Designing a minibinder against an Mth938-like domain

An arginine projects from a helix of the target, an Mth938-like domain-containing protein from Thiotrichaceae, offering a binder both a positive charge and a long nonpolar stem. Beside it lies a valine and leucine patch bordered by charged residues.

Target sequence: MKFSEEPTGKYFHLQSYGDGWIQVNQRRIERGFIISADTLSENWEPQLYADLKPEHLTEVFALHTELILIGTGKNQQLPAKDIHKTLIQNQIGFEFMTTDAACRTYNVLLSESRNVAAILFPE

Starting 80-residue binder: NKFKKLIRFAFRLFRKLIEEAEKHGGFSFTSEELIEDLYRLFKDVFRRDPGLDDKELKRQFDLLKDELKDFFDRYKKKNQ

Backbone model:
Amino acid sequence: MKFSEEPTGKYFHLQSYGDGWIQVNQRRIERGFIISADTLSENWEPQLYADLKPEHLTEVFALHTELILIGTGKNQQLPAKDIHKTLIQNQIGFEFMTTDAACRTYNVLLSESRNVAAILFPE
Amino acid sequence: NKFKKLIRFAFRLFRKLIEEAEKHGGFSFTSEELIEDLYRLFKDVFRRDPGLDDKELKRQFDLLKDELKDFFDRYKKKNQ
């Protein structure tokens, strides 16, 4: 079965997600990545949540969204102090949650045409 | 009025959260998890509303929790 008529304009949403992977369009991603309606950054340096550093946040800040969702994997993990400080200084709303919750929330907000970005770690 | 619009928006988002969760895992999640997800997003989405402070938003959302749980239970029963 194929969808012979996708909306024009390539909007990125999360088509499916499971243990250790997230499907975006025709790509299965098994590492950390950034997504918004018009951006997919899968060459982003951090592969796992533990690899995340403050300098990695510059790319998501540049998307200028109203909210940043951070999916930390199977279990919700608190941000390191330097990550939390950097997020607060950027003055954009952010929420930490499990990756499954982040995927659900991202898709719902996208369907409501909200200006949201997500940092997702499929682990 | 503003609170009626907030309530309709809250239930629309909550229904979408339930549907998304069902699509990807059946009923392995709880209403409490989705209600907490909804509150976080609701707070962040409406943080900039000049006519609604944080205390009033929380109070209004707390009044909705039982109705949200009832909605979730009815949704699950109908979709089993």

All structures and binding effects here were computed rather than measured, and may be mistaken.

In the starting model, binder Leu17, Glu20, Leu34 and Asp37 surrounded that arginine, target Arg104. The binder's first helix also covered target Val108 and Glu112, while its second crossed Thr105 and Leu109. Each step changed the working design, the best one so far.

Step 1, F9W+L17S+H24N, ranked far lower than the start, and no reliable complex emerged. Binder Leu17 had covered target Arg104 and Val108, and His24 had rested against target Ser16 and Tyr17. Serine may have offered too little nonpolar surface, though the changes were not separated.

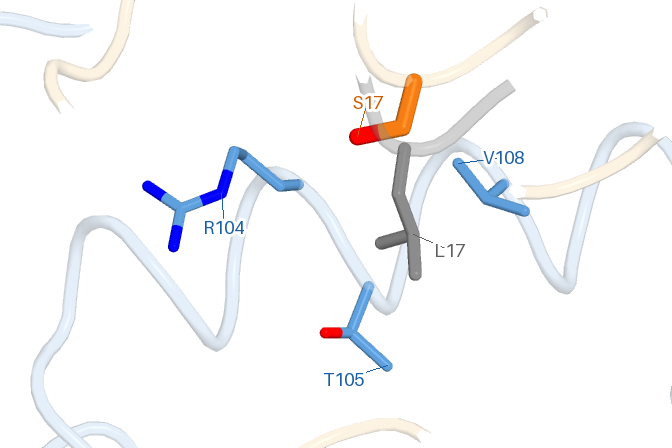
L17S overlaid on the earlier pose, with the old side chain gray, the new one orange, and target Arg104, Thr105 and Val108 blue. Here and below, any dashes link polar atoms that lie close in one sampled model; the description keeps to bonds found in a majority of the models.

In step 2, R40V+L41V+V45I was predicted to bind more tightly and became the working design. Binder Val40 kept the arginine's contact with target Glu95 and added Met97 and Thr105. Position 41 shifted from target Thr105 to Val108, retaining Leu109, and binder Ile45 reached target Glu112 and Arg114. Binder Asp44 also gained a backbone hydrogen bond with that arginine. Together, the branched side chains probably fitted the nonpolar patch more closely.

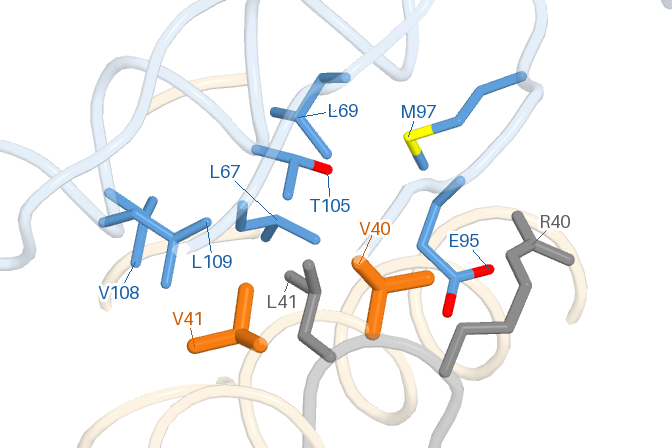
R40V and L41V near target Glu95, Met97, Thr105, Val108 and Leu109.

Step 3, R12M+V41I+D44K, gave a poorer predicted binder. Met12 could not keep the salt bridge to target Glu112, and binder Ile41 left target Val108 and Leu109 for Thr105. Position 44 switched its salt bridge from target Arg114 to Glu95, which binder Lys43 lost, so the new lysine may simply have displaced its neighbor.

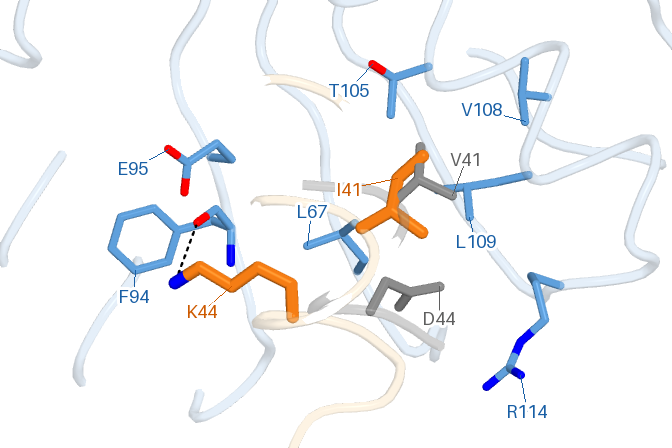
D44K and V41I near target Leu67, Glu95, Thr105 and Arg114.

With R12Y+E20K+K43N in step 4, predicted binding was much weaker, and the binder's placement became uncertain. The replaced side chains had formed salt bridges with target Glu112 and Glu95 and hydrogen bonds with Tyr17 and Asn107. Binder Lys20 might also have been repelled by target Arg104.

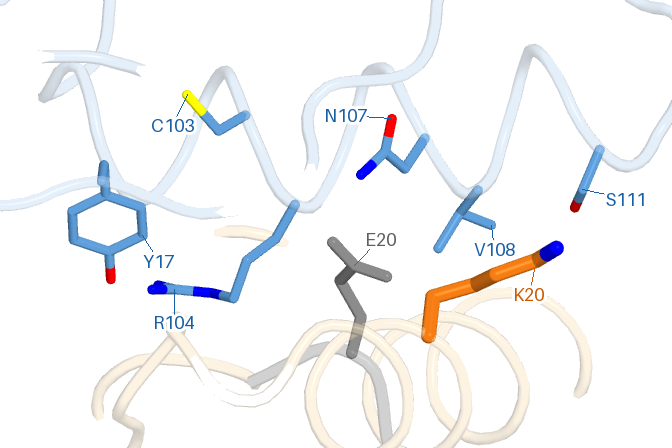
E20K near target Tyr17, Arg104 and Asn107.

Step 5, F27G, was predicted to be advantageous and was kept. Neither residue at this binder loop position contacted the target steadily, although binder Asp44 now lay against target Arg114. The contacts hardly explain the gain; glycine may have let the loop turn more easily.

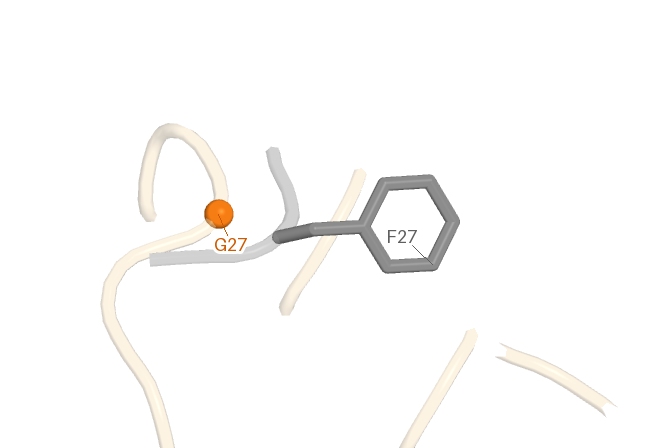
F27G, with no target residue close enough to draw.

In step 6, L34Y was predicted to be severely damaging. Binder Leu34 had leaned on target Arg104, whereas tyrosine only grazed it. A rigid, hydroxyl-tipped ring apparently fitted here less well than leucine.

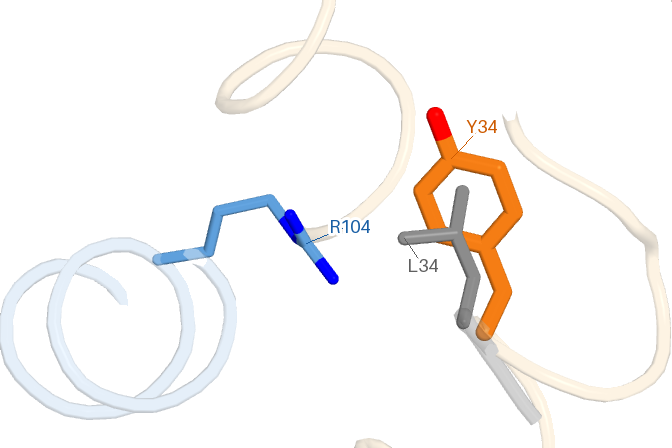
L34Y beside target Arg104.

Step 7, L34F+I45G+R47V, ranked far lower. Binder Phe34 still met target Arg104, but Gly45 nearly lost target Arg114, and Val47 gave up faint contacts around target Leu67. Glycine could also have loosened the second helix, so the effect of phenylalanine remained unknown.

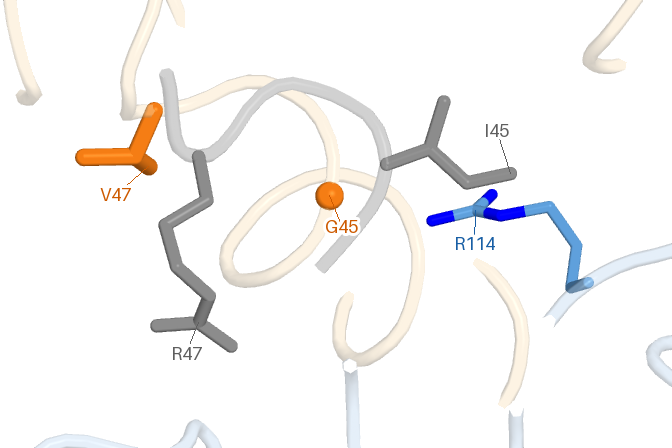
R47V and I45G with target Arg114, the old binder overlaid on the new pose.

K16G+L17H+I45Q, step 8, was predicted to bind far more weakly. Binder Lys16 had laid its stem along target Val108, hydrogen bonded to Ser111 and paired with Glu112; glycine merely brushed Val108. Binder His17 kept target Val108 but lost Arg104. A new hydrogen bond from binder Gln45 to target Arg114 evidently did not compensate.

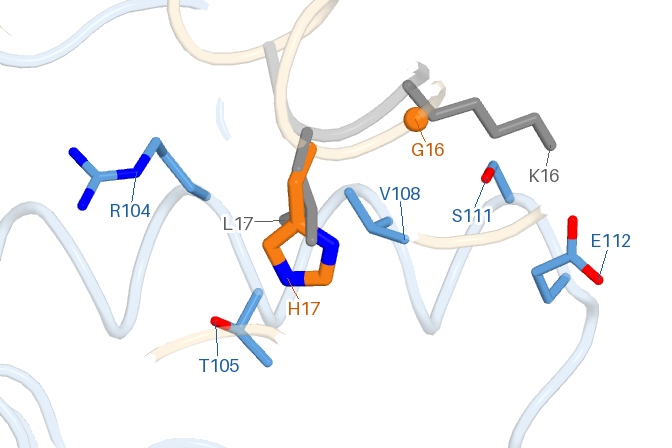
L17H and K16G near target Arg104, Val108, Ser111 and Glu112.

Step 9, K16P+A21V+V40L, produced a much poorer predicted binder with no dependable pose. Proline removed the lysine side chain and probably disrupted the first helix. Larger residues at binder position 21, near target Arg104, and position 40, against target Glu95 and Thr105, may have added crowding.

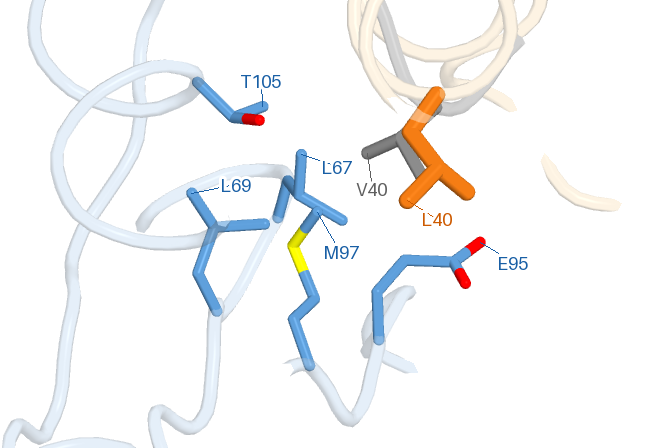
V40L overlaid on the earlier pose, near target Glu95, Met97 and Thr105.

For step 10, E20S+D37F+D44W, predicted binding was far weaker. Replacing the binder's aspartates removed salt bridges to target Arg104 and Arg114, and the tryptophan turned toward target Gly93 and Glu95. Binder Ser20 lacked the glutamate's hydrogen bonds, while Leu17 and Leu34 came away from target Arg104. Poorer engagement of the arginines was a plausible cause.

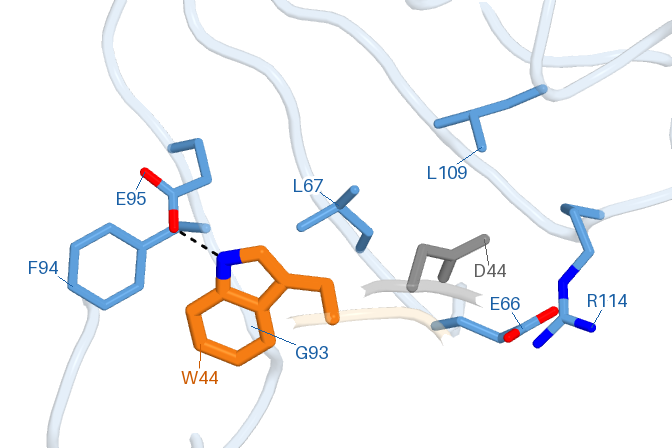
D44W near target Leu67, Gly93, Glu95 and Arg114.

Step 11, H24K, was predicted to be tolerated, with no clear gain, and was not kept. The lysine stayed against target Tyr17 and formed a salt bridge with Asp100, but lost the histidine's contacts with target Gln15 and Ser16. The exchange appeared roughly even.

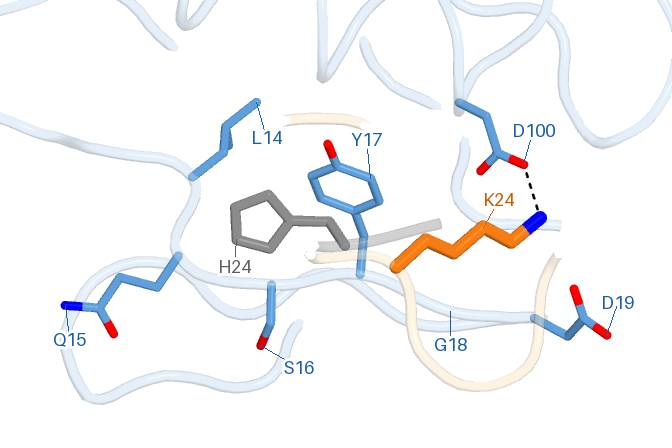
H24K near target Gln15, Ser16, Tyr17 and Asp100.

In step 12, E20V+H24K+G26S ranked higher and became the working design. Binder Val20 lay against target Arg104 and Asn107 without the glutamate's hydrogen bonds. Binder Lys24 now hydrogen bonded to target Asn107 and the Leu14 backbone, and both it and binder Ser26 paired backbone to backbone with target Tyr17. Since H24K alone had been neutral, the gain seemed to need one or both companions, perhaps to settle this segment against the target's strand.

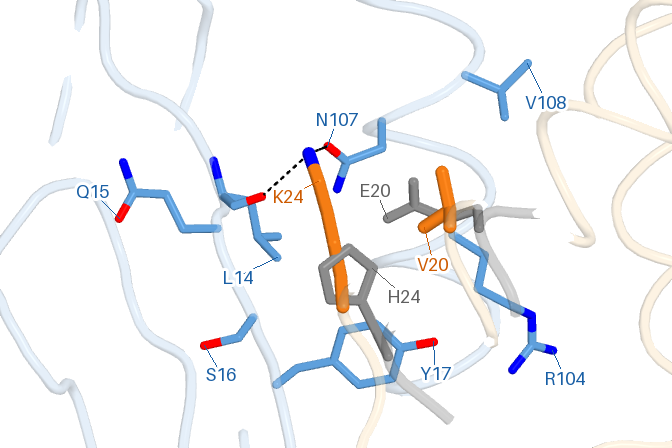
H24K and E20V near target Leu14, Tyr17, Arg104 and Asn107.

Step 13, R48K, left predicted binding essentially unchanged and was not adopted. Both residues formed a salt bridge with target Glu66, suggesting that either positive side chain served.

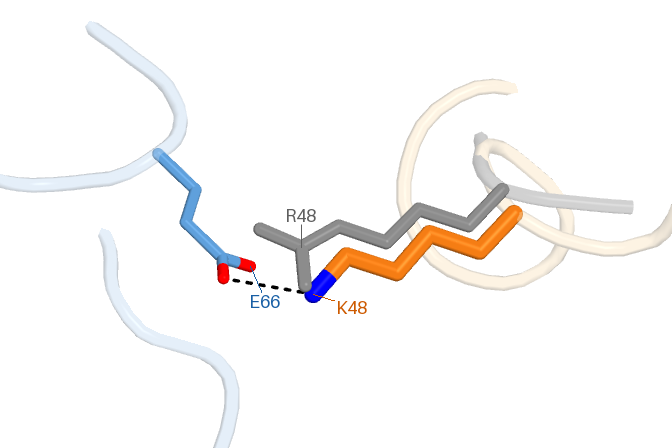
R48K beside target Glu66.

D44F+P50F+Y75F, step 14, was predicted to be damaging. Binder Phe44 rested on target Glu66, Leu67, Leu109 and Arg114 but lacked the aspartate's salt bridge and hydrogen bond. Binder Lys24 traded its bonds to the target backbone for a salt bridge with target Asp100. Binder positions 50 and 75 made no lasting target contact before or after.

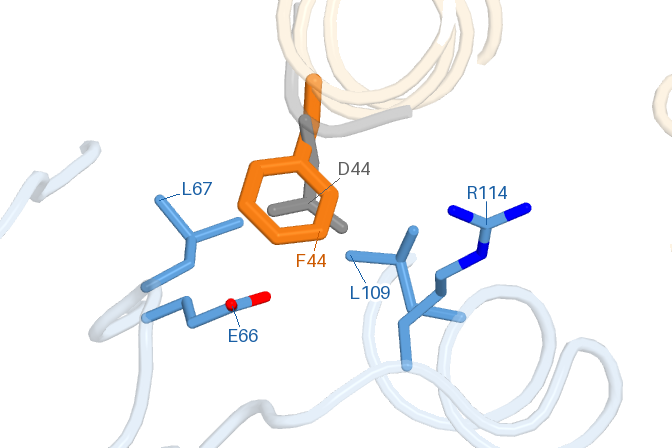
D44F near target Glu66, Leu67, Leu109 and Arg114.

Step 15, D44F alone, ranked about level with the working design, which was retained. The ring made the same contacts as in step 14, and nonpolar burial plus relief from the like charge of target Glu66 may have offset the lost salt bridge. That pointed to P50F, Y75F or both in the previous decline, possibly through the binder's fold.

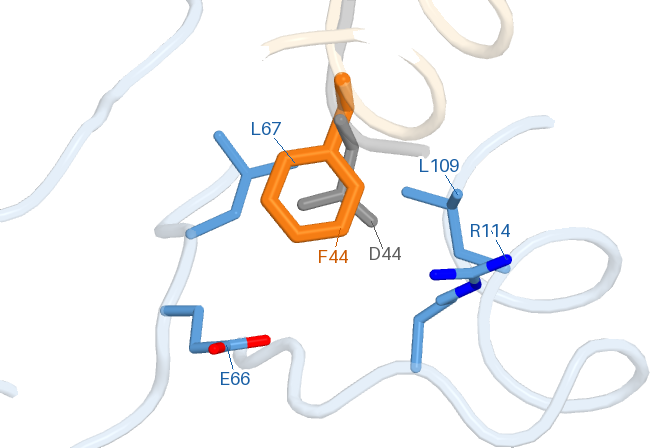
D44F alone, near target Glu66, Leu67, Leu109 and Arg114.

In step 16, R15L was a far poorer predicted binder. Neither residue held a target contact, yet binder Lys24 lost its hydrogen bonds to target Leu14, Tyr17 and Asn107. The effect was presumably indirect, by a route the contacts did not reveal.

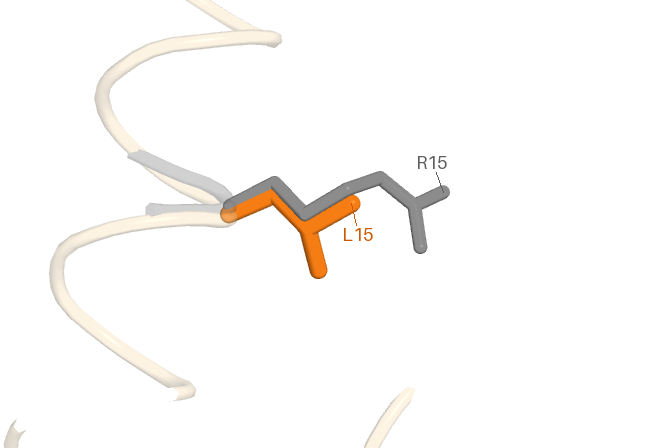
R15L, with no target residue near enough to show.

Step 17, K16L+E33D+K43L, ranked much lower and could not be placed reliably. Leucines could not reproduce the lysines' salt bridges to target Glu112 and Glu95. That loss seemed a likelier cause than shortening binder Glu33, which had only skimmed target Arg104.

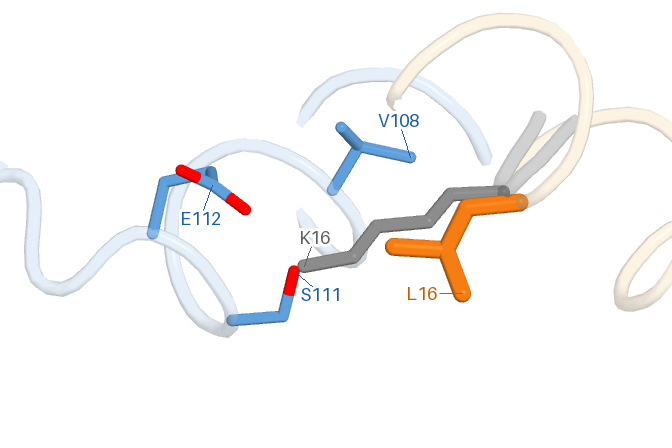
K16L overlaid on the earlier pose, near target Val108, Ser111 and Glu112.

With I7T in step 18, predicted binding was weaker. Binder position 7 stayed off the interface, but Lys24 lost its hydrogen bond to target Asn107. The smaller, more polar threonine may have disturbed the binder's own packing.

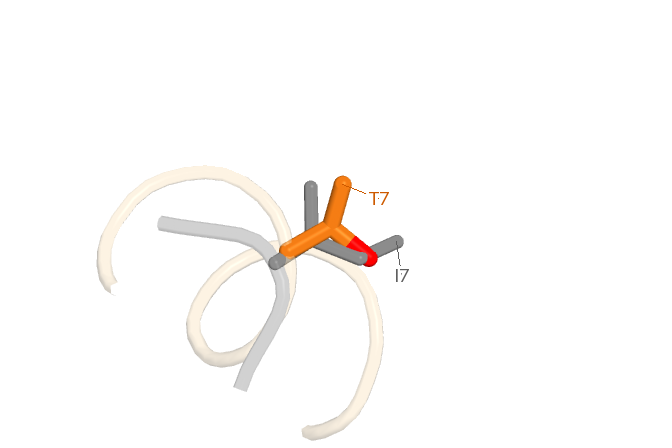
I7T, with no target residue within drawing range.

The best design overall came from step 12 and ranked far higher than the start, with a confidently modelled interface. It carried E20V+H24K+G26S+F27G+R40V+L41V+V45I.

Final sequence: NKFKKLIRFAFRLFRKLIEVAEKKGSGSFTSEELIEDLYVVFKDIFRRDPGLDDKELKRQFDLLKDELKDFFDRYKKKNQ

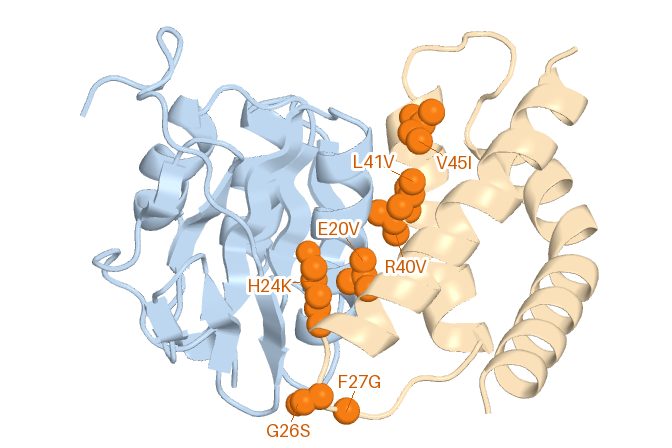
The final complex, with the target pale blue, the binder pale orange, and side chains that differ from the start as orange spheres.

The predictions favored an aliphatic center: binder Leu17, Val20 and Leu34 around target Arg104, and binder Val40, Val41 and Ile45 across target Thr105, Val108, Leu109 and Arg114. Complementary charges surrounded it, with binder Arg12 and Lys16 facing target Glu112, Asp37 facing target Arg104, Lys43 facing target Glu95, and arginine or lysine at 48 facing target Glu66. Binder position 44 accepted aspartate or phenylalanine. At the edge, the favored arrangement had binder Lys24 and Ser26 hydrogen bonded to the target Tyr17 backbone, with glycine at 27.

The clearest things to avoid were tyrosine at binder position 34, leucine at 15 and threonine at 7, even though the latter two lay outside the interface. Combinations that replaced binder Lys16, Leu17 or Lys43, or put glycine or proline into the contacting helices, were also disfavored, although their individual costs were not isolated.